Researcher: Let's start with the two sequences. The target is the VRR-NUC domain-containing protein, possibly just one domain of it: MEEKRIEQKLVRMTSRLGGVALKFISPGCAGVPDRLVLMPGGKAAFVEVKAPGRKPRPLQIRRISQLRRLGFQVFVVDGTDQIEEVLQKIGGDA
The starting binder is a nanobody, numbered sequentially along the chain: QVQLVETGGGLVQAGGSLRLSCAASGSISSIDEMGWFRQAPGKEREFVATIASLDGSTYYADSVKGRFTISRDNGKNMVYLQMHSLKPEDTAIYYCAAIRLFSSSNIYNPDYWGQGTQVTVSS

The predicted pose of the binder on its target:
């Protein structure tokens, strides 16, 4: 499954950089992003993973907008080629 | 790939009203939110308001709540900022901005900017 492969790469690469990509679950709040990525130095972001060419569902888009408006980093990815850049943005422009 | 063009700026007396327009063209389907920022002389660019493409929900900076209204024209990806009860402190260059759904981060890091339109509020 393409989505699962992308998510697995996110988890592996986050771990190699010294962080953790926790599965993010909110029983009282539907549509939250798939992962909470935590990186050294207290850096955090939400990441939503989709199969290539797929968009988040409307409720997921509303949650993404909500979190972005609060100032949190929220990335939507649909390819393994995007993961390195996203993790660099989360960990800071080093 | 997305071009943003602002119009509607000008000179207005304190207490007056003004309506800004932003026309988006190009890869418009990639946009999740559009909005307005402003930059007063000698100050950092600051957030004013946004409107979501999906459901039209809005979000405002505290300094403009109750005085400014952001809205959109569904078919043309036009976004408007209706400004009422203008104060000299609202004097700034107003920029239209847009945030993509994919690979963007947050509201303070828009992907696209317009060239800006001057709003001057005289006392």
């Amino acid at each position: 499954m393409e989505e699962k492969r992308i998510e697995q790469k996110l988890v592996r690469m986050t771990s190699r950089l010294g962080g953790v990509a926790l599965k993010f679950i909110s029983p009282g709040c539907a549509g939250v992003p798939d992962r909470l990525v935590l990186m050294p130095g207290g850096k955090a972001a939400f990441v939503e993973v989709k199969a290539p060419g797929r968009k988040p569902r409307p409720l997921q888009i509303r949650r993404i907008s909500q979190l972005r408006r609060l100032g949190f980093q929220v990335f939507v990815v649909d390819g393994t080629d995007q993961i390195e850049e996203v993790l660099q943005k989360i960990g800071g422009d080093a | 790939q997305v071009q943003l063009v602002e119009t509607g700026g000008g000179l207005v007396q304190a207490g007056g009203s003004l309506r800004l327009s932003c026309a988006a063209s190009g890869s418009i389907s990639s946009i999740d939110e559009m909005g307005w920022f402003r930059q007063a002389p000698g100050k950092e660019r600051e957030f004013v308001a946004t409107i979501a493409s999906l459901d039209g929900s809005t979000y405002y900076a505290d300094s403009v709540k109750g005085r400014f209204t952001i809205s959109r024209d569904n078919g043309k990806n036009m976004v408007y900022l209706q400004m009422h009860s203008l104060k000299p402190e609202d004097t700034a260059i107003y920029y239209c901005a847009a945030i993509r759904l994919f690979s963007s981060s947050n509201i303070y890091n828009p992907d696209y900017w317009g060239q800006g339109t001057q709003v001057t509020v005289s006392s």
How does it sit?

Modeller: In the predicted complex, it lies against a target helix rich in arginine and a neighbouring strand. From CDR1, binder D32 and E33 reach target S65, R68 and R69. From CDR2, L54 rests on target P58, I61 and R62, D55 pairs with R62, and S57 and Y59 meet R69. CDR3 covers the rest: L101 and F102 sit on greasy ground around target P56, I61 and V76, S105 lies along the strand at V74, and N106, I107 and Y108 settle around R68, R69 and G71.

Researcher: How firm is any of this?

Modeller: It is all computed, structures included: a structure prediction model scores the interface, and each effect on binding is read from that, not from a measurement. Whether any of these designs really binds is unknown.

Researcher: The first mutant combines F102Y and S104K, both in CDR3. F102 lies against target K55, P56, V76 and D78, and the backbone of S104 hydrogen-bonds to R68. Does the pair weaken or strengthen binding to the target?

Modeller: Weakens, by a wide margin in the prediction, so the starting design stays the best so far. The model can't place the mutant reliably, so there are no new contacts to read. K104 would bring positive charge towards an arginine-rich surface, which may hurt, but the two replacements can't be separated here.

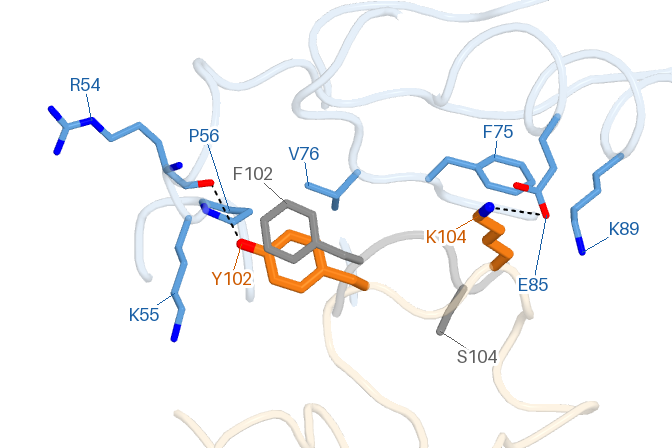
F102Y and S104K, with the old side chains in gray, the new ones in orange and target residues including K55, P56 and V76 in blue. Here and below, any dashes link polar atoms that lie close in one sampled model; the discussion ignores those that don't recur across predictions.

Researcher: Next, D55I in CDR2 with S105D in CDR3. D55 forms a salt bridge with target R62, while S105 touches Q73 and F75 and pairs backbone to backbone with V74. Is that a favourable change for binding?

Modeller: No, it is predicted to be strongly unfavourable, and the best design so far is unchanged. Again the model settles on no trustworthy placement. Isoleucine can't form D55's salt bridge, and D105 would put a charge beside greasy F75. Either could contribute; neither is isolated.

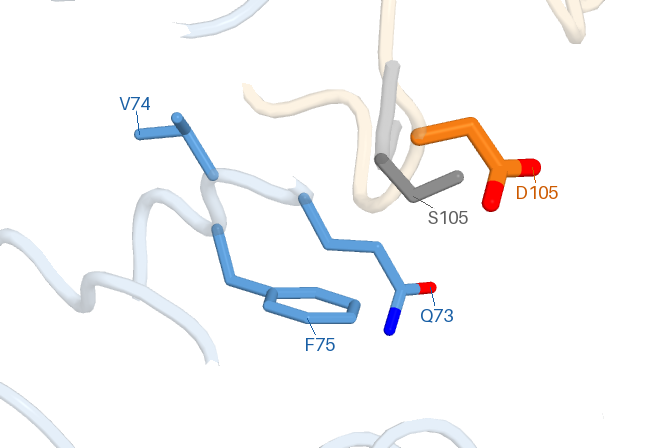
S105D beside target Q73, V74 and F75.

Researcher: Then S103P and Y108F, both in CDR3. S103 only grazes target F75, and Y108 rests on G71. Does this mutant make the association less stable?

Modeller: Yes, much less stable, as modelled; the starting design remains the best. The pose is too uncertain to compare contacts. Proline stiffens a backbone and phenylalanine lacks tyrosine's hydroxyl, so both are suspects, and the result doesn't say which matters.

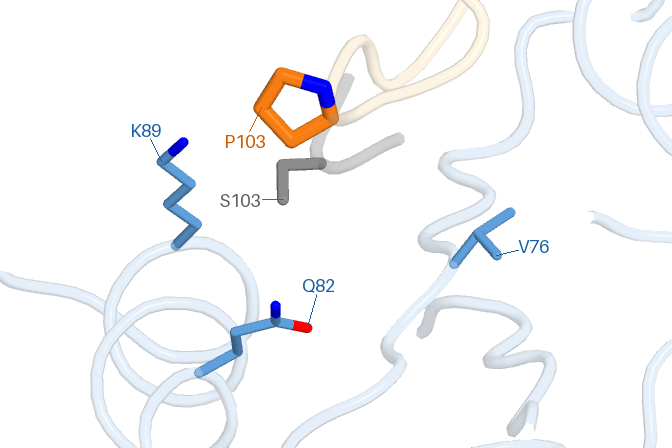
S103P near target V76, Q82 and K89.

Researcher: Now a single replacement, I107S. I107 covers target R69 with its side chain and pairs backbone to backbone with R68. Is the mutant a worse binder than the best design so far?

Modeller: Yes, far worse by prediction, so I107 stays. No dependable pose comes out. This time only one residue differs, and the likely reason is that serine is too small and polar to replace isoleucine's greasy cover over R69.

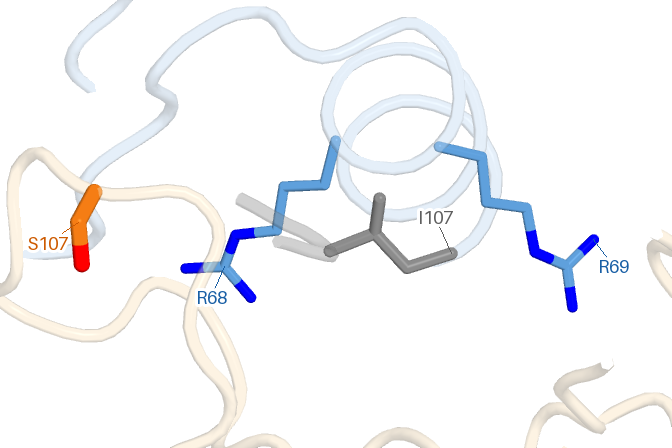
I107S laid onto the earlier design's pose, with target R68 and R69.

Researcher: In CDR1, take D32N. D32 hydrogen-bonds to target S65 and forms a salt bridge with R68. Does the replacement weaken or strengthen binding?

Modeller: Strengthens, to a plain degree in the prediction, and N32 is carried forward. The hydrogen bond to S65 remains and the salt bridge goes. The contacts alone don't explain a gain. One possibility is that neutral asparagine gives up water more cheaply than charged aspartate when the surfaces meet.

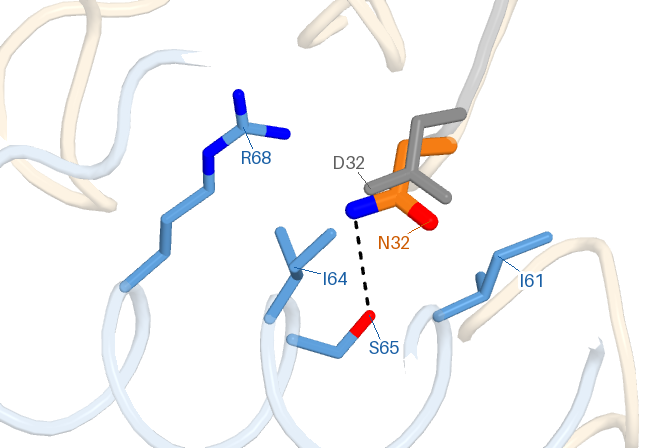
D32N with target I61, I64, S65 and R68.

Researcher: With N32 in place, how about Y59W in CDR2? Y59 lies against target R69. Is it a favourable change?

Modeller: Neutral, according to the model: neither favourable nor harmful, so Y59 stays for now. W59 lies against R69 as well. Both are large aromatic side chains, which probably explains why they serve about equally.

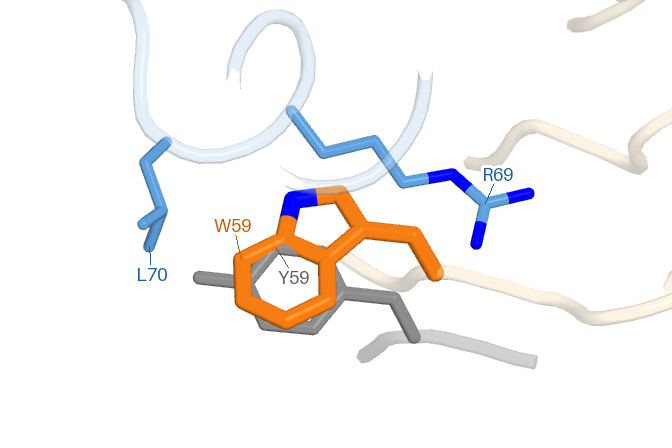
Y59W with target R69 and L70.

Researcher: The next mutant joins T58E in CDR2 to I107V in CDR3. T58 makes only slight contact with target R69, and I107 covers R68 and R69 while pairing with R68 through the backbone. Is the association less stable?

Modeller: No, it is predicted to be more stable, by a plain step, and both replacements are carried forward. V107 keeps I107's contacts, and E58 still only brushes R69. Elsewhere, the side chains of Y59 and Y108 gain hydrogen bonds to the backbone of R69, and L101 reaches K55. A negative charge near the target's arginines may help, but the gain belongs to the pair.

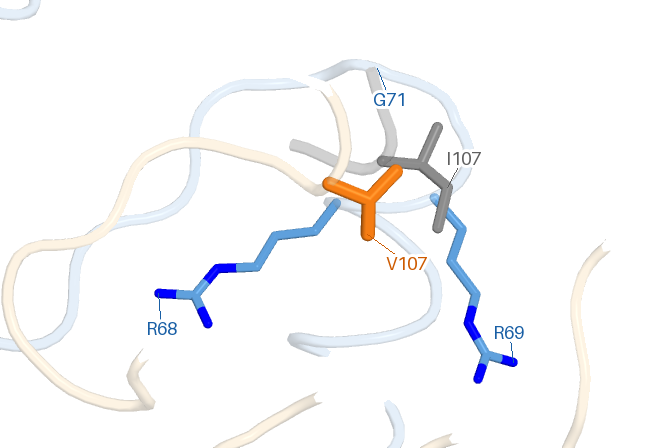
I107V with target R68, R69 and G71.

Researcher: Y59W returns, now with S103L. Y59 rests on target R69 and hydrogen-bonds to its backbone. S103 pairs backbone to backbone with V76, and its backbone also bonds to K89. Is this a worse binder than the best design so far?

Modeller: No, it is expected to bind far better, and W59 and L103 are both carried forward. W59 keeps its contacts. L103 keeps the pairing with V76, loses the K89 bond and lies against Q82. F102 now touches P56 and Y108 touches R69, while L101 loses K55 and V107 its backbone bond to R68. Since Y59W alone was neutral in an earlier background, the larger, greasier L103 may matter more, though that remains an inference.

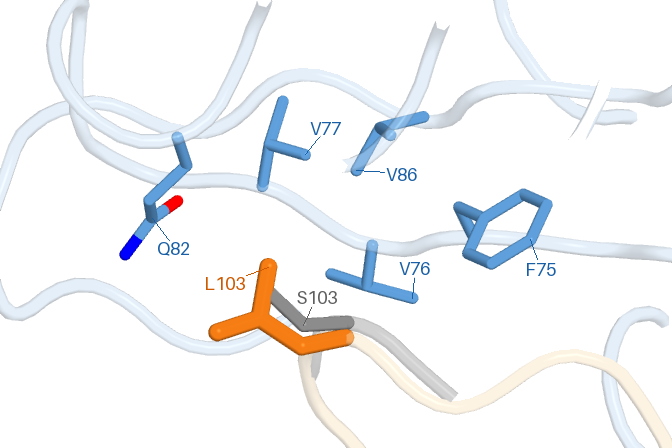
S103L with target F75, V76, V77, Q82 and V86.

Researcher: Now S57L with V107L. S57 hydrogen-bonds to target R69 through both backbone and side chain, and V107 covers R68 and R69. Does the pair weaken or strengthen binding?

Modeller: Weakens, and heavily, in the prediction; S57 and V107 stay. L57 keeps the backbone bond and swaps the side-chain one for greasy contact with R69. L107 regains the backbone pairing with R68 but covers only R69. Losses elsewhere include N32's bond to R68 and W59's bond to the backbone of R69. Leucine can't hydrogen-bond through its side chain, which may count at 57, but the pair hides each share.

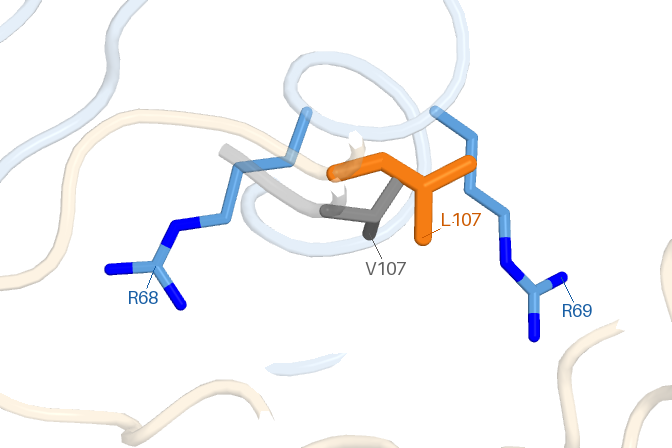
V107L with target R68 and R69.

Researcher: Consider N106H in CDR3. N106 touches target R68 and G71, and its side chain hydrogen-bonds to the backbone of G71. Is histidine favourable there?

Modeller: No, unfavourable by prediction, to a plain degree, so N106 stays. H106 still touches R68 and G71 and adds F72, but the hydrogen bond to G71 disappears, as does N32's bond to R68. The extra contact probably doesn't repay the lost polar bond.

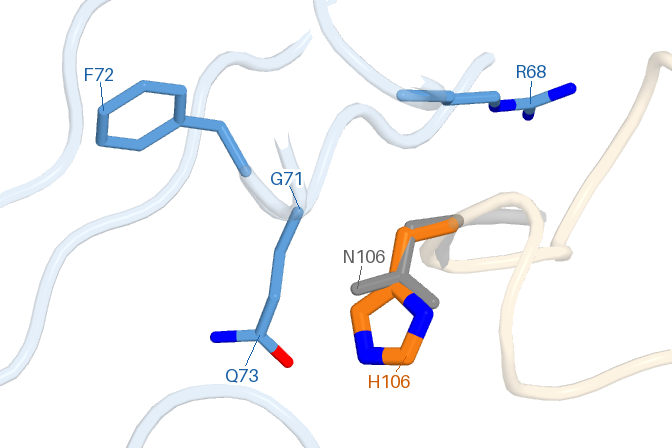
N106H with target R68, G71, F72 and Q73.

Researcher: Next come R100H and V107I. The backbone of R100 hydrogen-bonds to target R68, and V107 covers R68 and R69. Does the mutant make the association less stable?

Modeller: Yes, much less stable, as computed; R100 and V107 stay. H100 keeps the backbone bond, and I107 keeps its cover and regains backbone pairing with R68. L101 also gains I64, but F102 loses P56 and V77, and N106 loses R68. Those losses hardly account for so large a drop, and the pair can't be untangled.

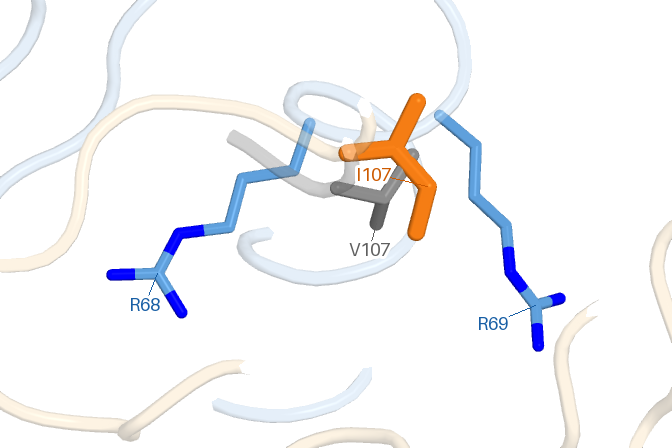
V107I with target R68 and R69.

Researcher: What about W59Y, which restores the original residue, with S105Y? W59 rests on target R69 and bonds to its backbone. S105 touches Q73 and F75 and pairs through the backbone with V74. Is this a worse binder?

Modeller: Yes, far worse in the model's estimate, so W59 and S105 stay. Y105 keeps its contacts and adds K89, but Y59 loses the hydrogen bond, S57 loses both of its bonds to R69, and N32 loses R68. A bulky tyrosine in place of small serine may disturb the fit, though the replacements aren't isolated.

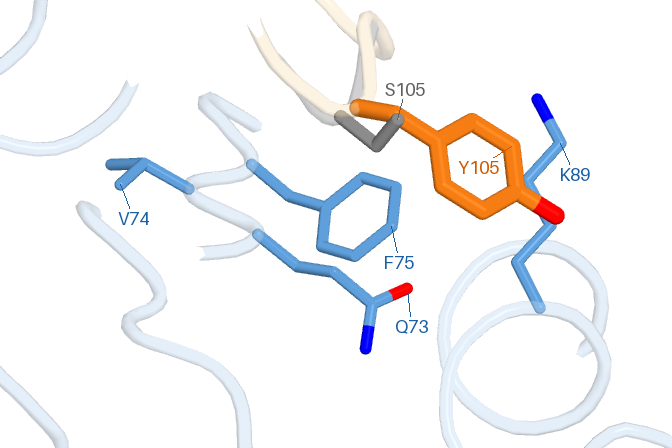
S105Y with target Q73, V74, F75 and K89.

Researcher: F102Y now comes alone. F102 lies against target K55, P56, V76, V77 and D78. Does tyrosine weaken or strengthen binding?

Modeller: Weakens, plainly though not drastically, by prediction; F102 stays. Y102 gains a hydrogen bond to the backbone of R54 and keeps V76 and D78, but loses K55, P56 and V77. The added hydroxyl probably suits this largely greasy spot less well.

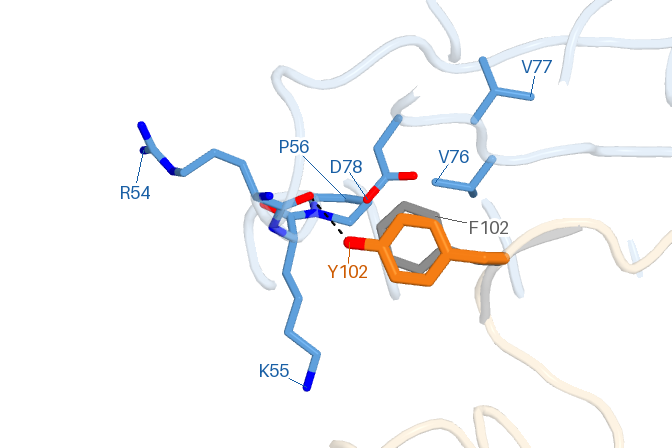
F102Y with target residues including R54, P56, V76 and D78.

Researcher: Beside it, L101F. L101 sits on target P56 and I61, and its backbone hydrogen-bonds to R68. Is phenylalanine a favourable change?

Modeller: No, it is predicted to be unfavourable, again to a plain degree, so L101 stays. F101 keeps I61 and the backbone bond but loses P56, and neighbouring F102 loses P56 too. The larger ring is still greasy, so size is the likelier problem.

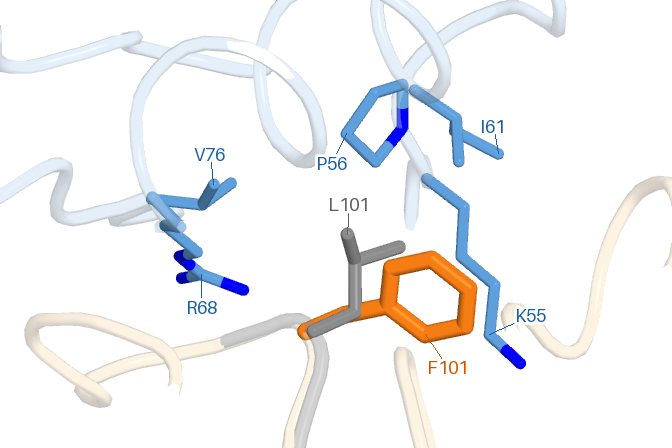
L101F with target K55, P56, I61, R68 and V76.

Researcher: Y108G next. Y108 covers target R69 and G71, and its side chain hydrogen-bonds to the backbone of R69. Is the association less stable without it?

Modeller: Yes, far less stable in the prediction, and Y108 stays. G108 holds no lasting contact with the target, and N32 and W59 also lose hydrogen bonds, to R68 and to the backbone of R69. Glycine has no side chain to supply either the cover or the bond.

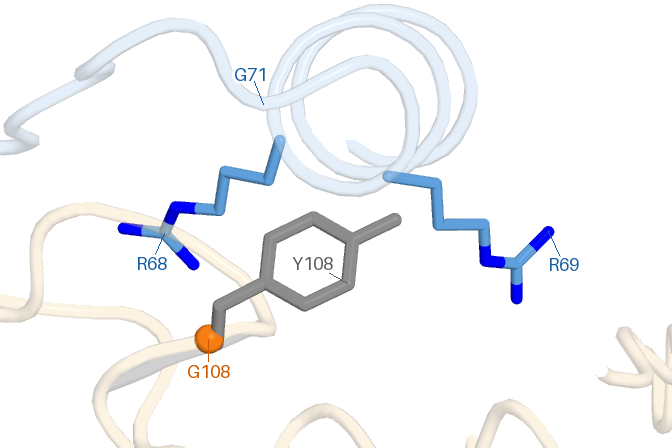
Y108G with target R68, R69 and G71.

Researcher: Then L54W with N106E. L54 rests on target P58, I61 and R62; N106 touches R68 and G71 and bonds to the G71 backbone. Is this mutant the worse binder?

Modeller: Yes, far worse as modelled, so L54 and N106 stay. W54 loses P58 but gains contact and a hydrogen bond with S65. E106 makes only faint contact around G71 and loses its bond there, while N32 loses R68. The lost bond at 106 recalls N106H, but the blame can't be assigned within this pair.

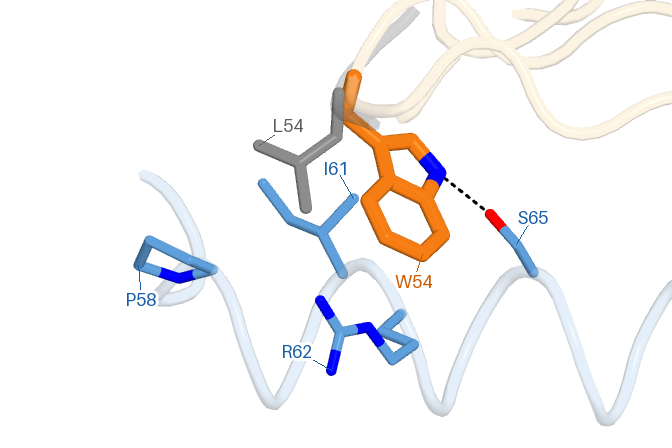
L54W with target P58, I61, R62 and S65.

Researcher: How about S29A in CDR1 with I51L in CDR2? S29 lightly grazes target K55, and I51 does the same to R69. Does the pair weaken or strengthen binding?

Modeller: Neither; it's predicted to hold steady, so the best design so far stays as it is. A29 and L51 make the same slight contacts. Both changes are modest in size and sit at the edge of the interface, which probably explains the small effect.

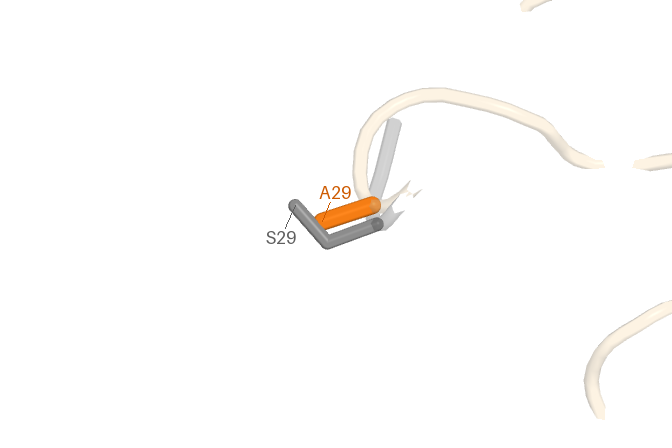
S29A, with no target residue close enough to be drawn.

Researcher: R100Y is next. R100 meets target R68 through its backbone. Is tyrosine favourable?

Modeller: Neutral, by prediction, so R100 stays. Y100 keeps that backbone bond, though N32 loses its bond to R68. The side chain at 100 makes no listed contact either way, so its identity probably matters little here.

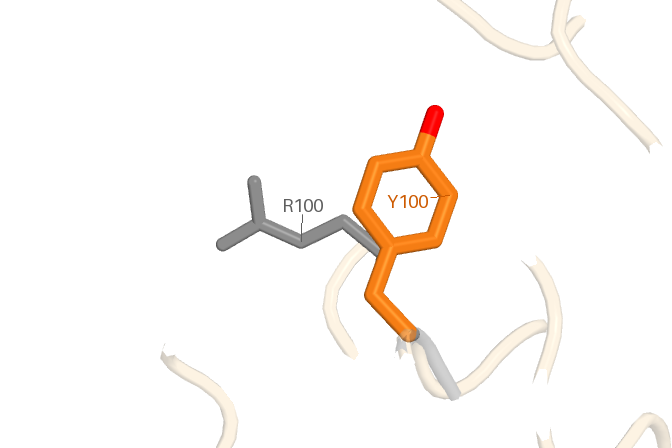
R100Y, with no target residue close enough to be drawn.

Researcher: And F102I? F102 still spans target K55, P56, V76, V77 and D78. Does isoleucine make the association less stable?

Modeller: Yes, plainly less stable as computed, and F102 stays. I102 keeps only V76, and N32 loses R68. Isoleucine is greasy but smaller and not aromatic, so it probably covers too little of this patch.

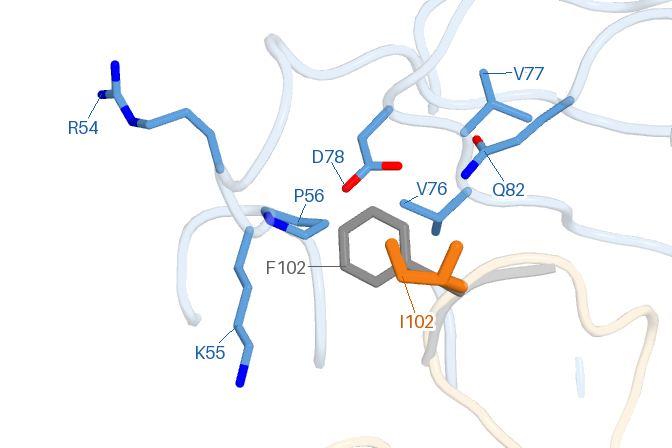
F102I with target residues including K55, P56, V76, V77 and D78.

Researcher: So which design ends up best?

Modeller: The one carrying D32N, T58E, Y59W, S103L and I107V, predicted to bind far better than the start. Its sequence is: QVQLVETGGGLVQAGGSLRLSCAASGSISSINEMGWFRQAPGKEREFVATIASLDGSEWYADSVKGRFTISRDNGKNMVYLQMHSLKPEDTAIYYCAAIRLFLSSNVYNPDYWGQGTQVTVSS

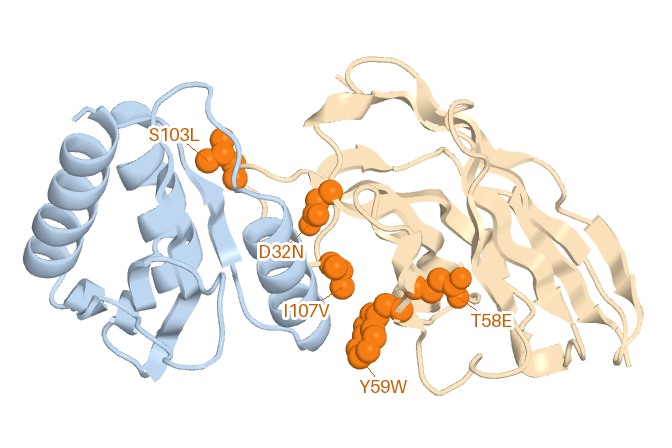
The whole final complex, target pale blue and binder pale orange, with the side chains that differ from the start as orange spheres.

Researcher: What does this target want from a binder, then?

Modeller: The predictions favor greasy side chains of the right size along target P56, I61 and V76. Position 102 wants phenylalanine, since tyrosine and isoleucine each do worse alone, and 101 prefers leucine to phenylalanine. Leucine at 103 looks promising, though it arrived with Y59W.

Around target R68, R69 and G71, they favor a large aromatic at 59, tyrosine at 108 rather than glycine, and asparagine at 106 rather than histidine. Position 107 needs greasy bulk, as serine fails alone; valine sits in the best design, but its edge over isoleucine or leucine is never isolated.

Among polar positions, asparagine beats aspartate at 32, so a salt bridge isn't always worth keeping. Glutamate at 58 came in with a winning pair, so its own share is unknown. E33 is never varied, while D55 and S57 make polar contacts worth preserving, though their replacements were tested only in pairs.

What to avoid is losing side-chain cover at 107 or 108, or trimming F102. Lysine at 104, aspartate or tyrosine at 105, and proline at 103 also deserve caution, but each failed in company, so the evidence against them is weaker. Position 100 looks freer: tyrosine is tolerated there, while histidine was tried only in a losing pair.